Biochemist: The target is a GDSL-like lipase/acylhydrolase from Planctomycetota, and the binder is a nanobody.

Target sequence: MQRIKARLQSEQPITWLFYGDSITHGLCHTNTQRNYVDHFHERIRGEMARIHDIVLNTAISGQTTKNLIAEYDHRVTKRIPDVIFLMIGMNDCAQNELNVPLPQFAENLDTLIDMNTKLGTDTILQTTCPVLPGGFNLDRENSFNDYMQAIRDAAQKHNLPIIDHAKLWQSASPYAHINRMSDPFHPNAFGHAAFTHLIFSELGILEPQSATSQFAQTHAMQPESQPTS

Starting nanobody: QVQLVESGGGLVQAGGSLRLSCAASGRILKVLIMAWFRQAPGKEREFVAAVLYDGETDYADSVKGRFTISRDNAKNTVFLQMNSLKPEDTAVYYCAALIEFEERGRIIPRIYWGQGTQVTVSS

Where does the nanobody sit?

Structural biologist: On a patch of loops and helix, mainly target residues L132 to F136 and S173 to P184. Nanobody numbering is sequential along the chain. Every structure and binding outcome here is a computer prediction rather than a measurement.

Biochemist: What does I33R/D58N do to the nanobody?

Structural biologist: Predicted binding is far weaker than at the start. I33 in CDR1 and D58 in CDR2 originally rest against target Y175, and D58 hydrogen-bonds to target S173. The variant has no reliable pose, so disruption around that tyrosine is only an inference.

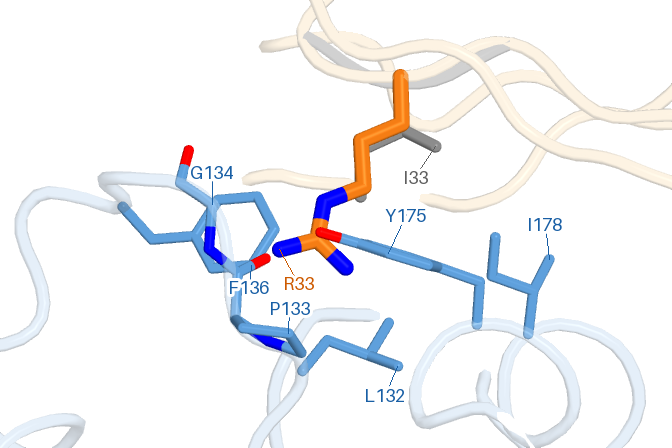
I33R overlaid on the earlier pose near target Y175 and I178, with the old side chain gray, the new orange and target residues blue. In every panel, a dashed line is a polar contact in that particular model; the text follows the consensus of the predictions, so the two can differ.

Biochemist: And A50W/I111W?

Structural biologist: A large predicted loss. A50 in CDR2 originally touches target Y175, while I111 in CDR3 lies against target I178 and M181 to D183, with a backbone hydrogen bond to S182. The tryptophans may be too bulky, but no dependable pose emerges to show it.

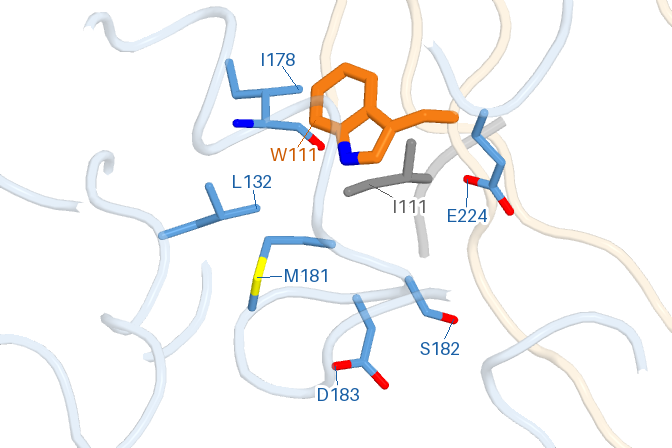
I111W beside target I178, M181 and S182.

Biochemist: What about L98Y/I111F?

Structural biologist: Predicted affinity is much lower. L98 in CDR3 starts against target F136 and P184. Two added rings might crowd this area, though the variant's placement is uncertain.

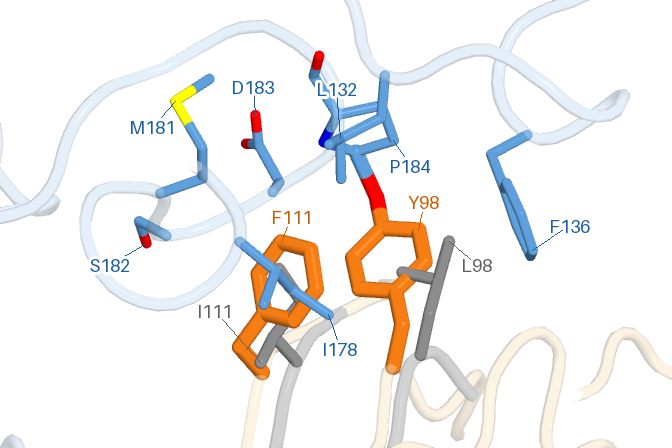
L98Y/I111F near target F136, I178 and P184.

Biochemist: And L98I/I111F?

Structural biologist: That is also expected to hurt badly, with no trustworthy pose. Isoleucine keeps leucine's size beside target P184, which casts suspicion on the shared I111F, although altered branching at 98 could matter too.

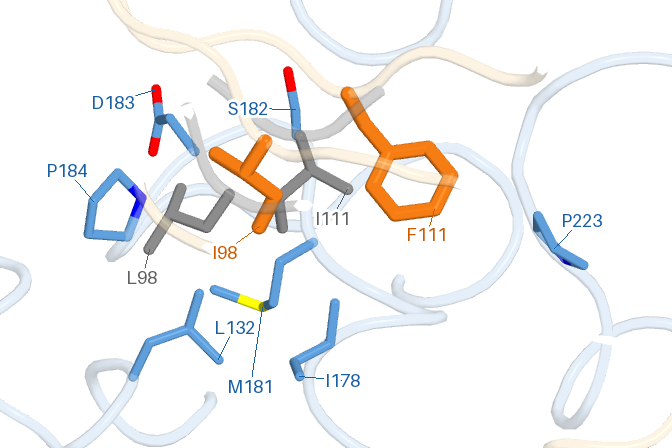
L98I/I111F near target I178, M181 and P184.

Biochemist: How does A96S/L98W fare?

Structural biologist: Predicted binding is far weaker, so the starting design remains the running best. Binder A96 only grazes target I178. Tryptophan may not fit leucine's place beside target F136 and P184, but the new contacts cannot be assigned.

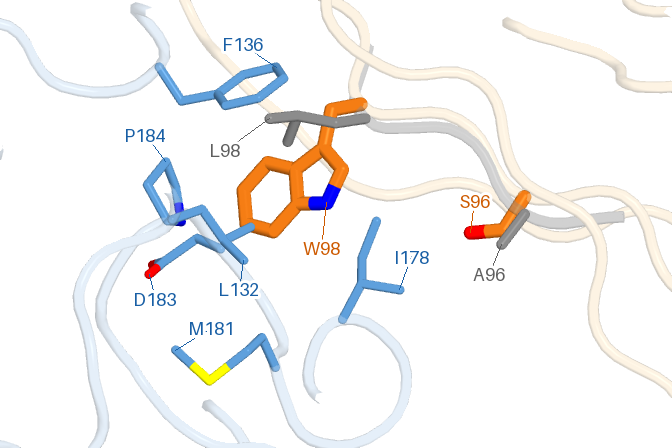
A96S/L98W with target F136, I178 and P184.

Biochemist: What happens with L32D/D54S?

Structural biologist: A predicted gain, making this the running best. In CDR1, L32 leans on target F136, whereas D32 hydrogen-bonds to the backbone of target G135 and F136. A carboxylate suits a loop's exposed backbone NH groups, which plausibly explains the gain. Binder position 54 has no stable contact before or after, but its contribution cannot be separated.

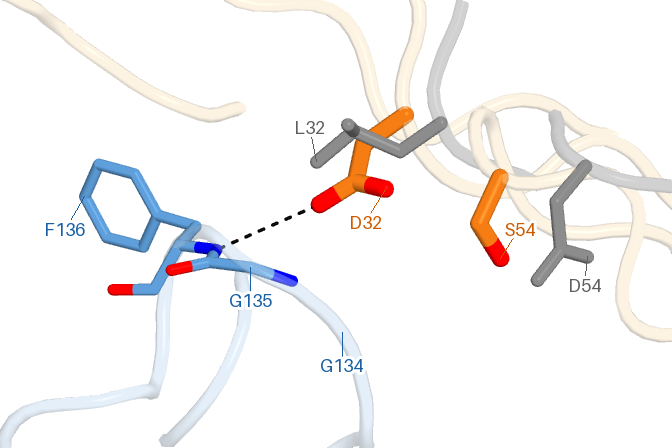
L32D/D54S beside target G134, G135 and F136.

Biochemist: And adding L52P/R106E?

Structural biologist: Predicted affinity is higher, and both edits join the running best. L52 in CDR2 rests on target Y175, which P52 merely brushes, while binder D58 gains packing against target S173. Position 106 in CDR3 makes no lasting contact either way. Proline might stiffen its loop, or the charge reversal might help; the contacts don't settle it.

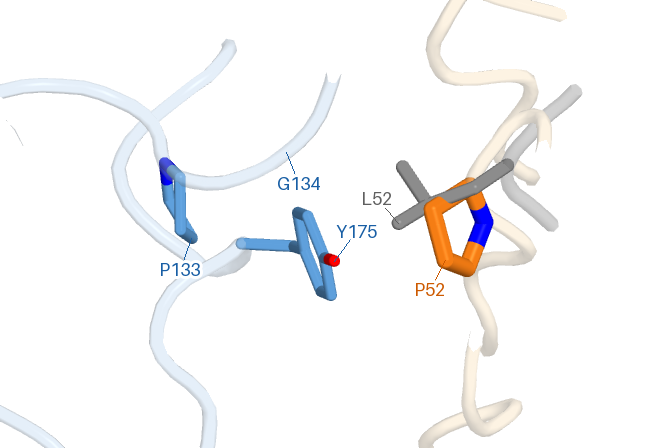
L52P near target P133, G134 and Y175.

Biochemist: What does I111V/Y112P do?

Structural biologist: It is predicted to impair binding severely. The smaller V111 keeps the backbone bond to target S182 but loses target I178 and M181, and P112 gives up the tyrosine's contact with target Q226. Binder K30 and D32 gain packing on target F136, apparently too little to compensate. Proline may also distort CDR3.

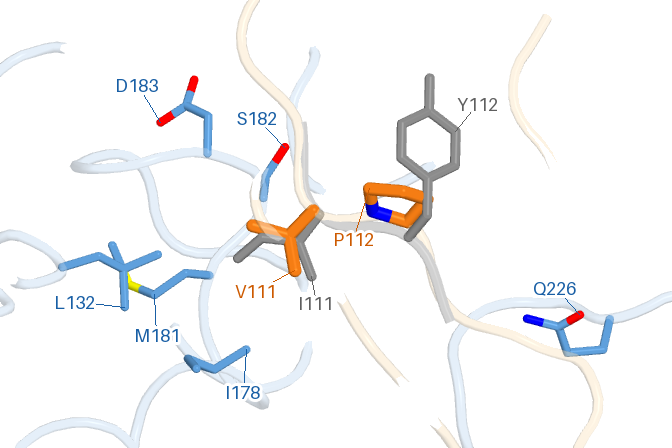
I111V/Y112P with target I178, M181, S182 and Q226.

Biochemist: How about E100L/Y112L?

Structural biologist: Predicted binding is essentially unchanged, so the running best stays. L100 in CDR3 reaches target F136, where E100 has no steady partner, while L112 loses target Q226. The effects may cancel, or both may be small.

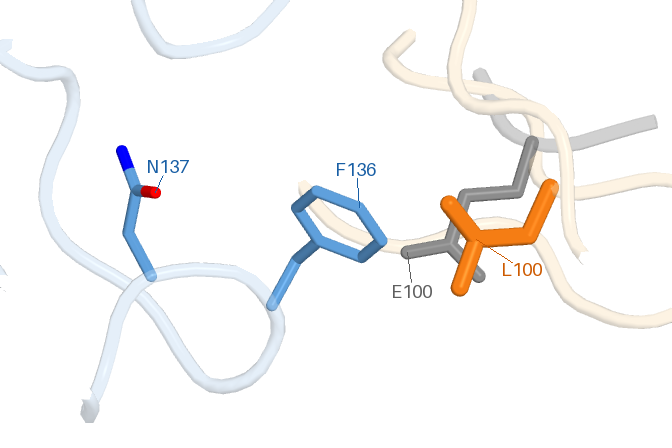
E100L beside target F136 and N137.

Biochemist: And P52A/A96Y?

Structural biologist: Predicted affinity falls sharply. Y96 presses against target I178, which alanine only skims, and A52 loses the light touch on target Y175. The pose shifts, separating binder I33 from target Y175, and framework F37 and F47 from target N179 and S173 respectively. The larger ring may push the nanobody out of position.

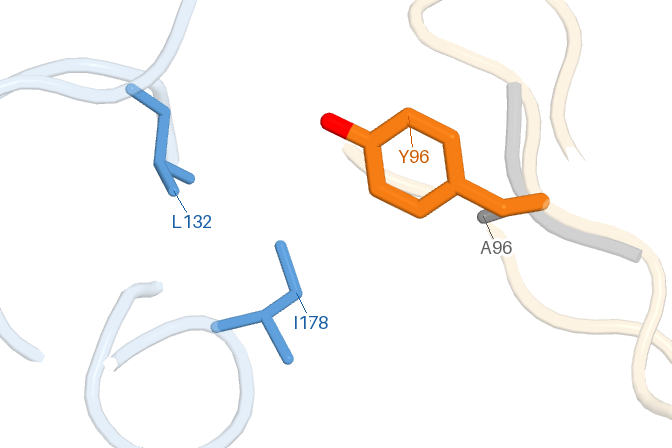
A96Y near target L132 and I178, with the old binder overlaid on the new pose.

Biochemist: What comes of L98F/Y112S?

Structural biologist: Another large predicted loss. F98 trades target P184 for L132, I178 and M181 to D183, and S112 loses target Q226. In the shifted pose, binder I111 loses target M181 and binder P109 leaves target P184. The ring seems to compete for the surface that I111 occupies.

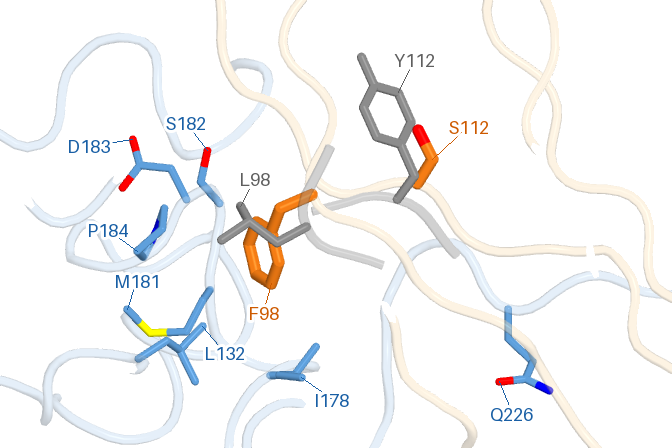
L98F/Y112S with target I178, M181, P184 and Q226.

Biochemist: And I33Y/R110L?

Structural biologist: Predicted binding is weaker. Y33 keeps target Y175, adds P133, G134 and I178, and hydrogen-bonds to the P133 backbone. Binder position 110 grazes target S182 and D183 with either side chain. The contacts don't explain the loss, though burying a hydroxyl or removing positive charge near D183 could be costly.

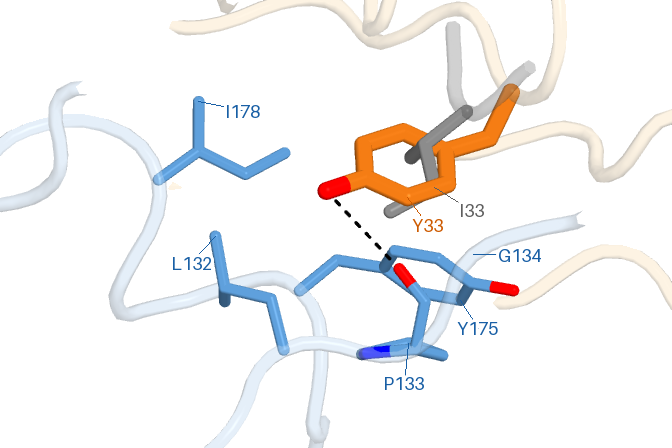
I33Y among target P133, G134, Y175 and I178.

Biochemist: What about I33F/Y112T?

Structural biologist: Predicted affinity holds about level, and neither edit is kept. F33 extends from target Y175 to L132 and I178, while T112 loses target Q226. A nonpolar ring appears tolerable at 33, with no evident advantage in this pairing.

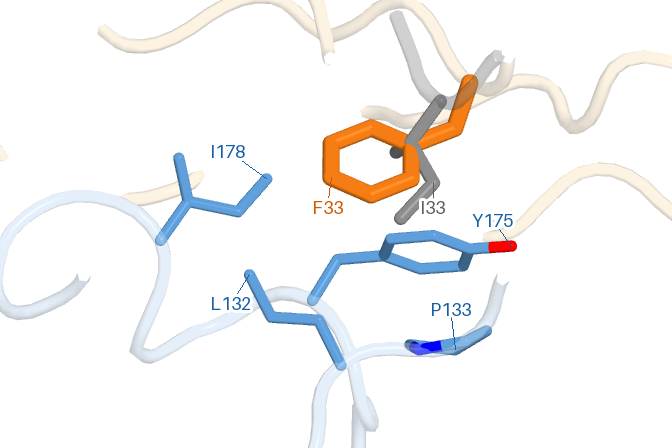
I33F beside target L132, Y175 and I178.

Biochemist: How does P52L/I111L compare?

Structural biologist: It is expected to hurt. L52 regains fuller contact with target Y175, but binder D58 loses its packing on target S173. L111 retains isoleucine's contacts except target D183. Either undoing the proline or reshaping 111 could be responsible.

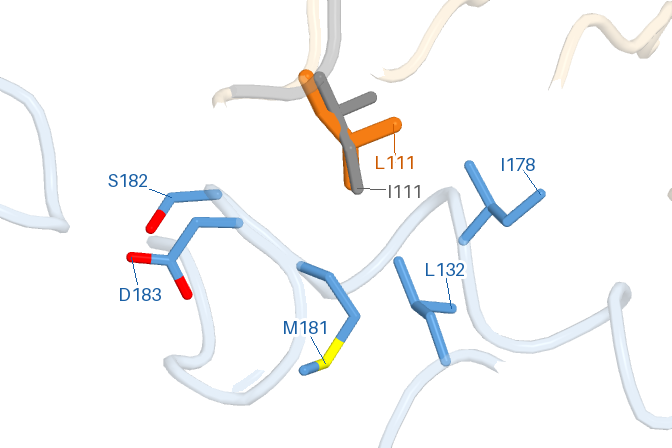
I111L near target I178, M181, S182 and D183.

Biochemist: And I33Y/P52E?

Structural biologist: Predicted binding is much weaker. Y33 touches target L132 and I178 as well as Y175, and E52 replaces proline's glancing contact with packing and a hydrogen bond to Y175. Stripping water from these polar groups may cost more than the contacts repay.

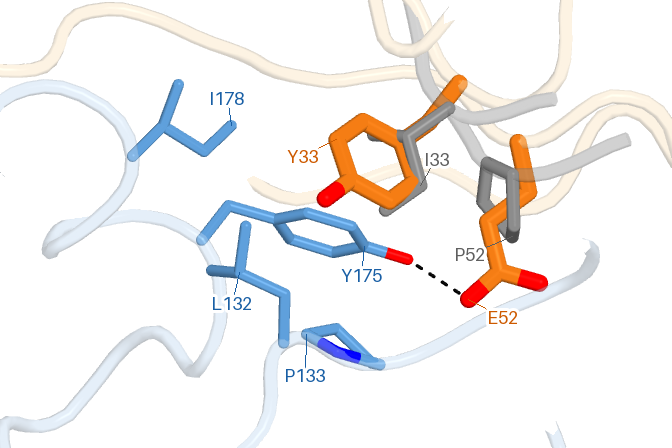
I33Y/P52E with target L132, Y175 and I178.

Biochemist: What does R110S/I111R do?

Structural biologist: It is predicted to improve binding and becomes the running best. The pose shifts, and S110 takes over the backbone bond to target S182 from position 111. R111 leaves isoleucine's patch, hydrogen-bonds to the side chain and backbone of target N179, lies against target F190 and forms a salt bridge with target E224. Arginine's long stem and charged tip suit that mixed surface. Binder K30 and D32 also settle against target F136, while some framework contacts are lost. The two edits may depend on each other.

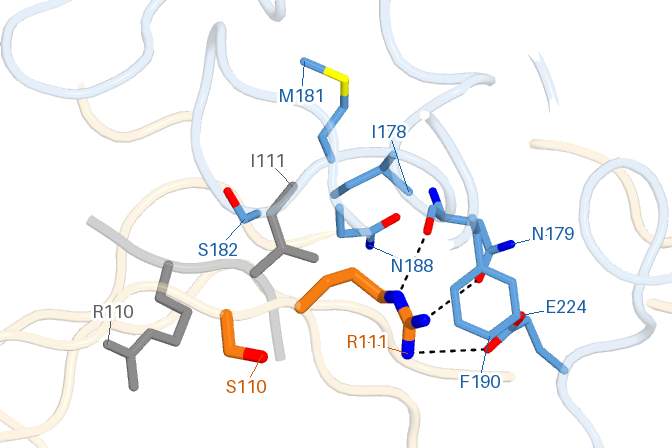
R110S/I111R with target N179, S182, F190 and E224.

Biochemist: Which design is best overall?

Structural biologist: The one carrying L32D/L52P/D54S/R106E/R110S/I111R, whose predicted binding is far stronger than at the start, with a confidently modelled interface.

Final nanobody: QVQLVESGGGLVQAGGSLRLSCAASGRILKVDIMAWFRQAPGKEREFVAAVPYSGETDYADSVKGRFTISRDNAKNTVFLQMNSLKPEDTAVYYCAALIEFEERGEIIPSRYWGQGTQVTVSS

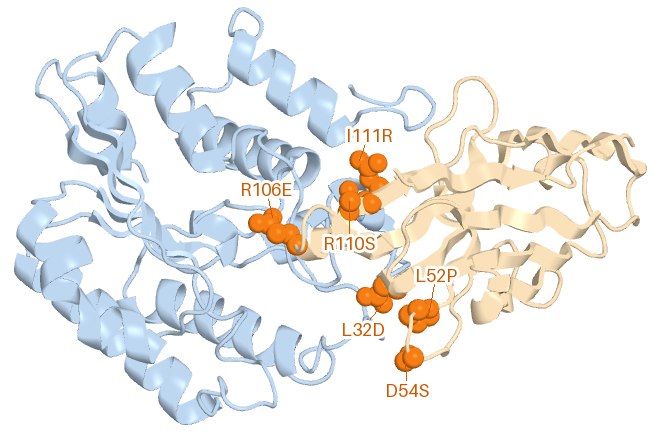
The final complex, with the target pale blue, the binder pale orange and side chains that differ from the start as orange spheres.

Biochemist: So what does this target want from a binder?

Structural biologist: The predictions favor surrounding target Y175 with binder I33, F47, A50 and P52, with D58 hydrogen-bonding to target S173. Along target G134 to F136, they favor backbone recognition by the binder's D32 carboxylate and the main chain of Y53 and S54. Binder F37 and L98 cover target I178, and W113 hydrogen-bonds to target N179. In CDR3, the favored pair is serine at 110, bonded through its backbone to target S182, and arginine at 111, reaching target N179, F190 and E224.

Because edits come in pairs, the cautions are tentative. The predictions disfavor aromatics at binder positions 50, 96, 98 and 111, arginine or tyrosine at 33, glutamate at 52 and proline at 112. Extra contacts alone do not promise higher predicted affinity, especially when they displace existing ones.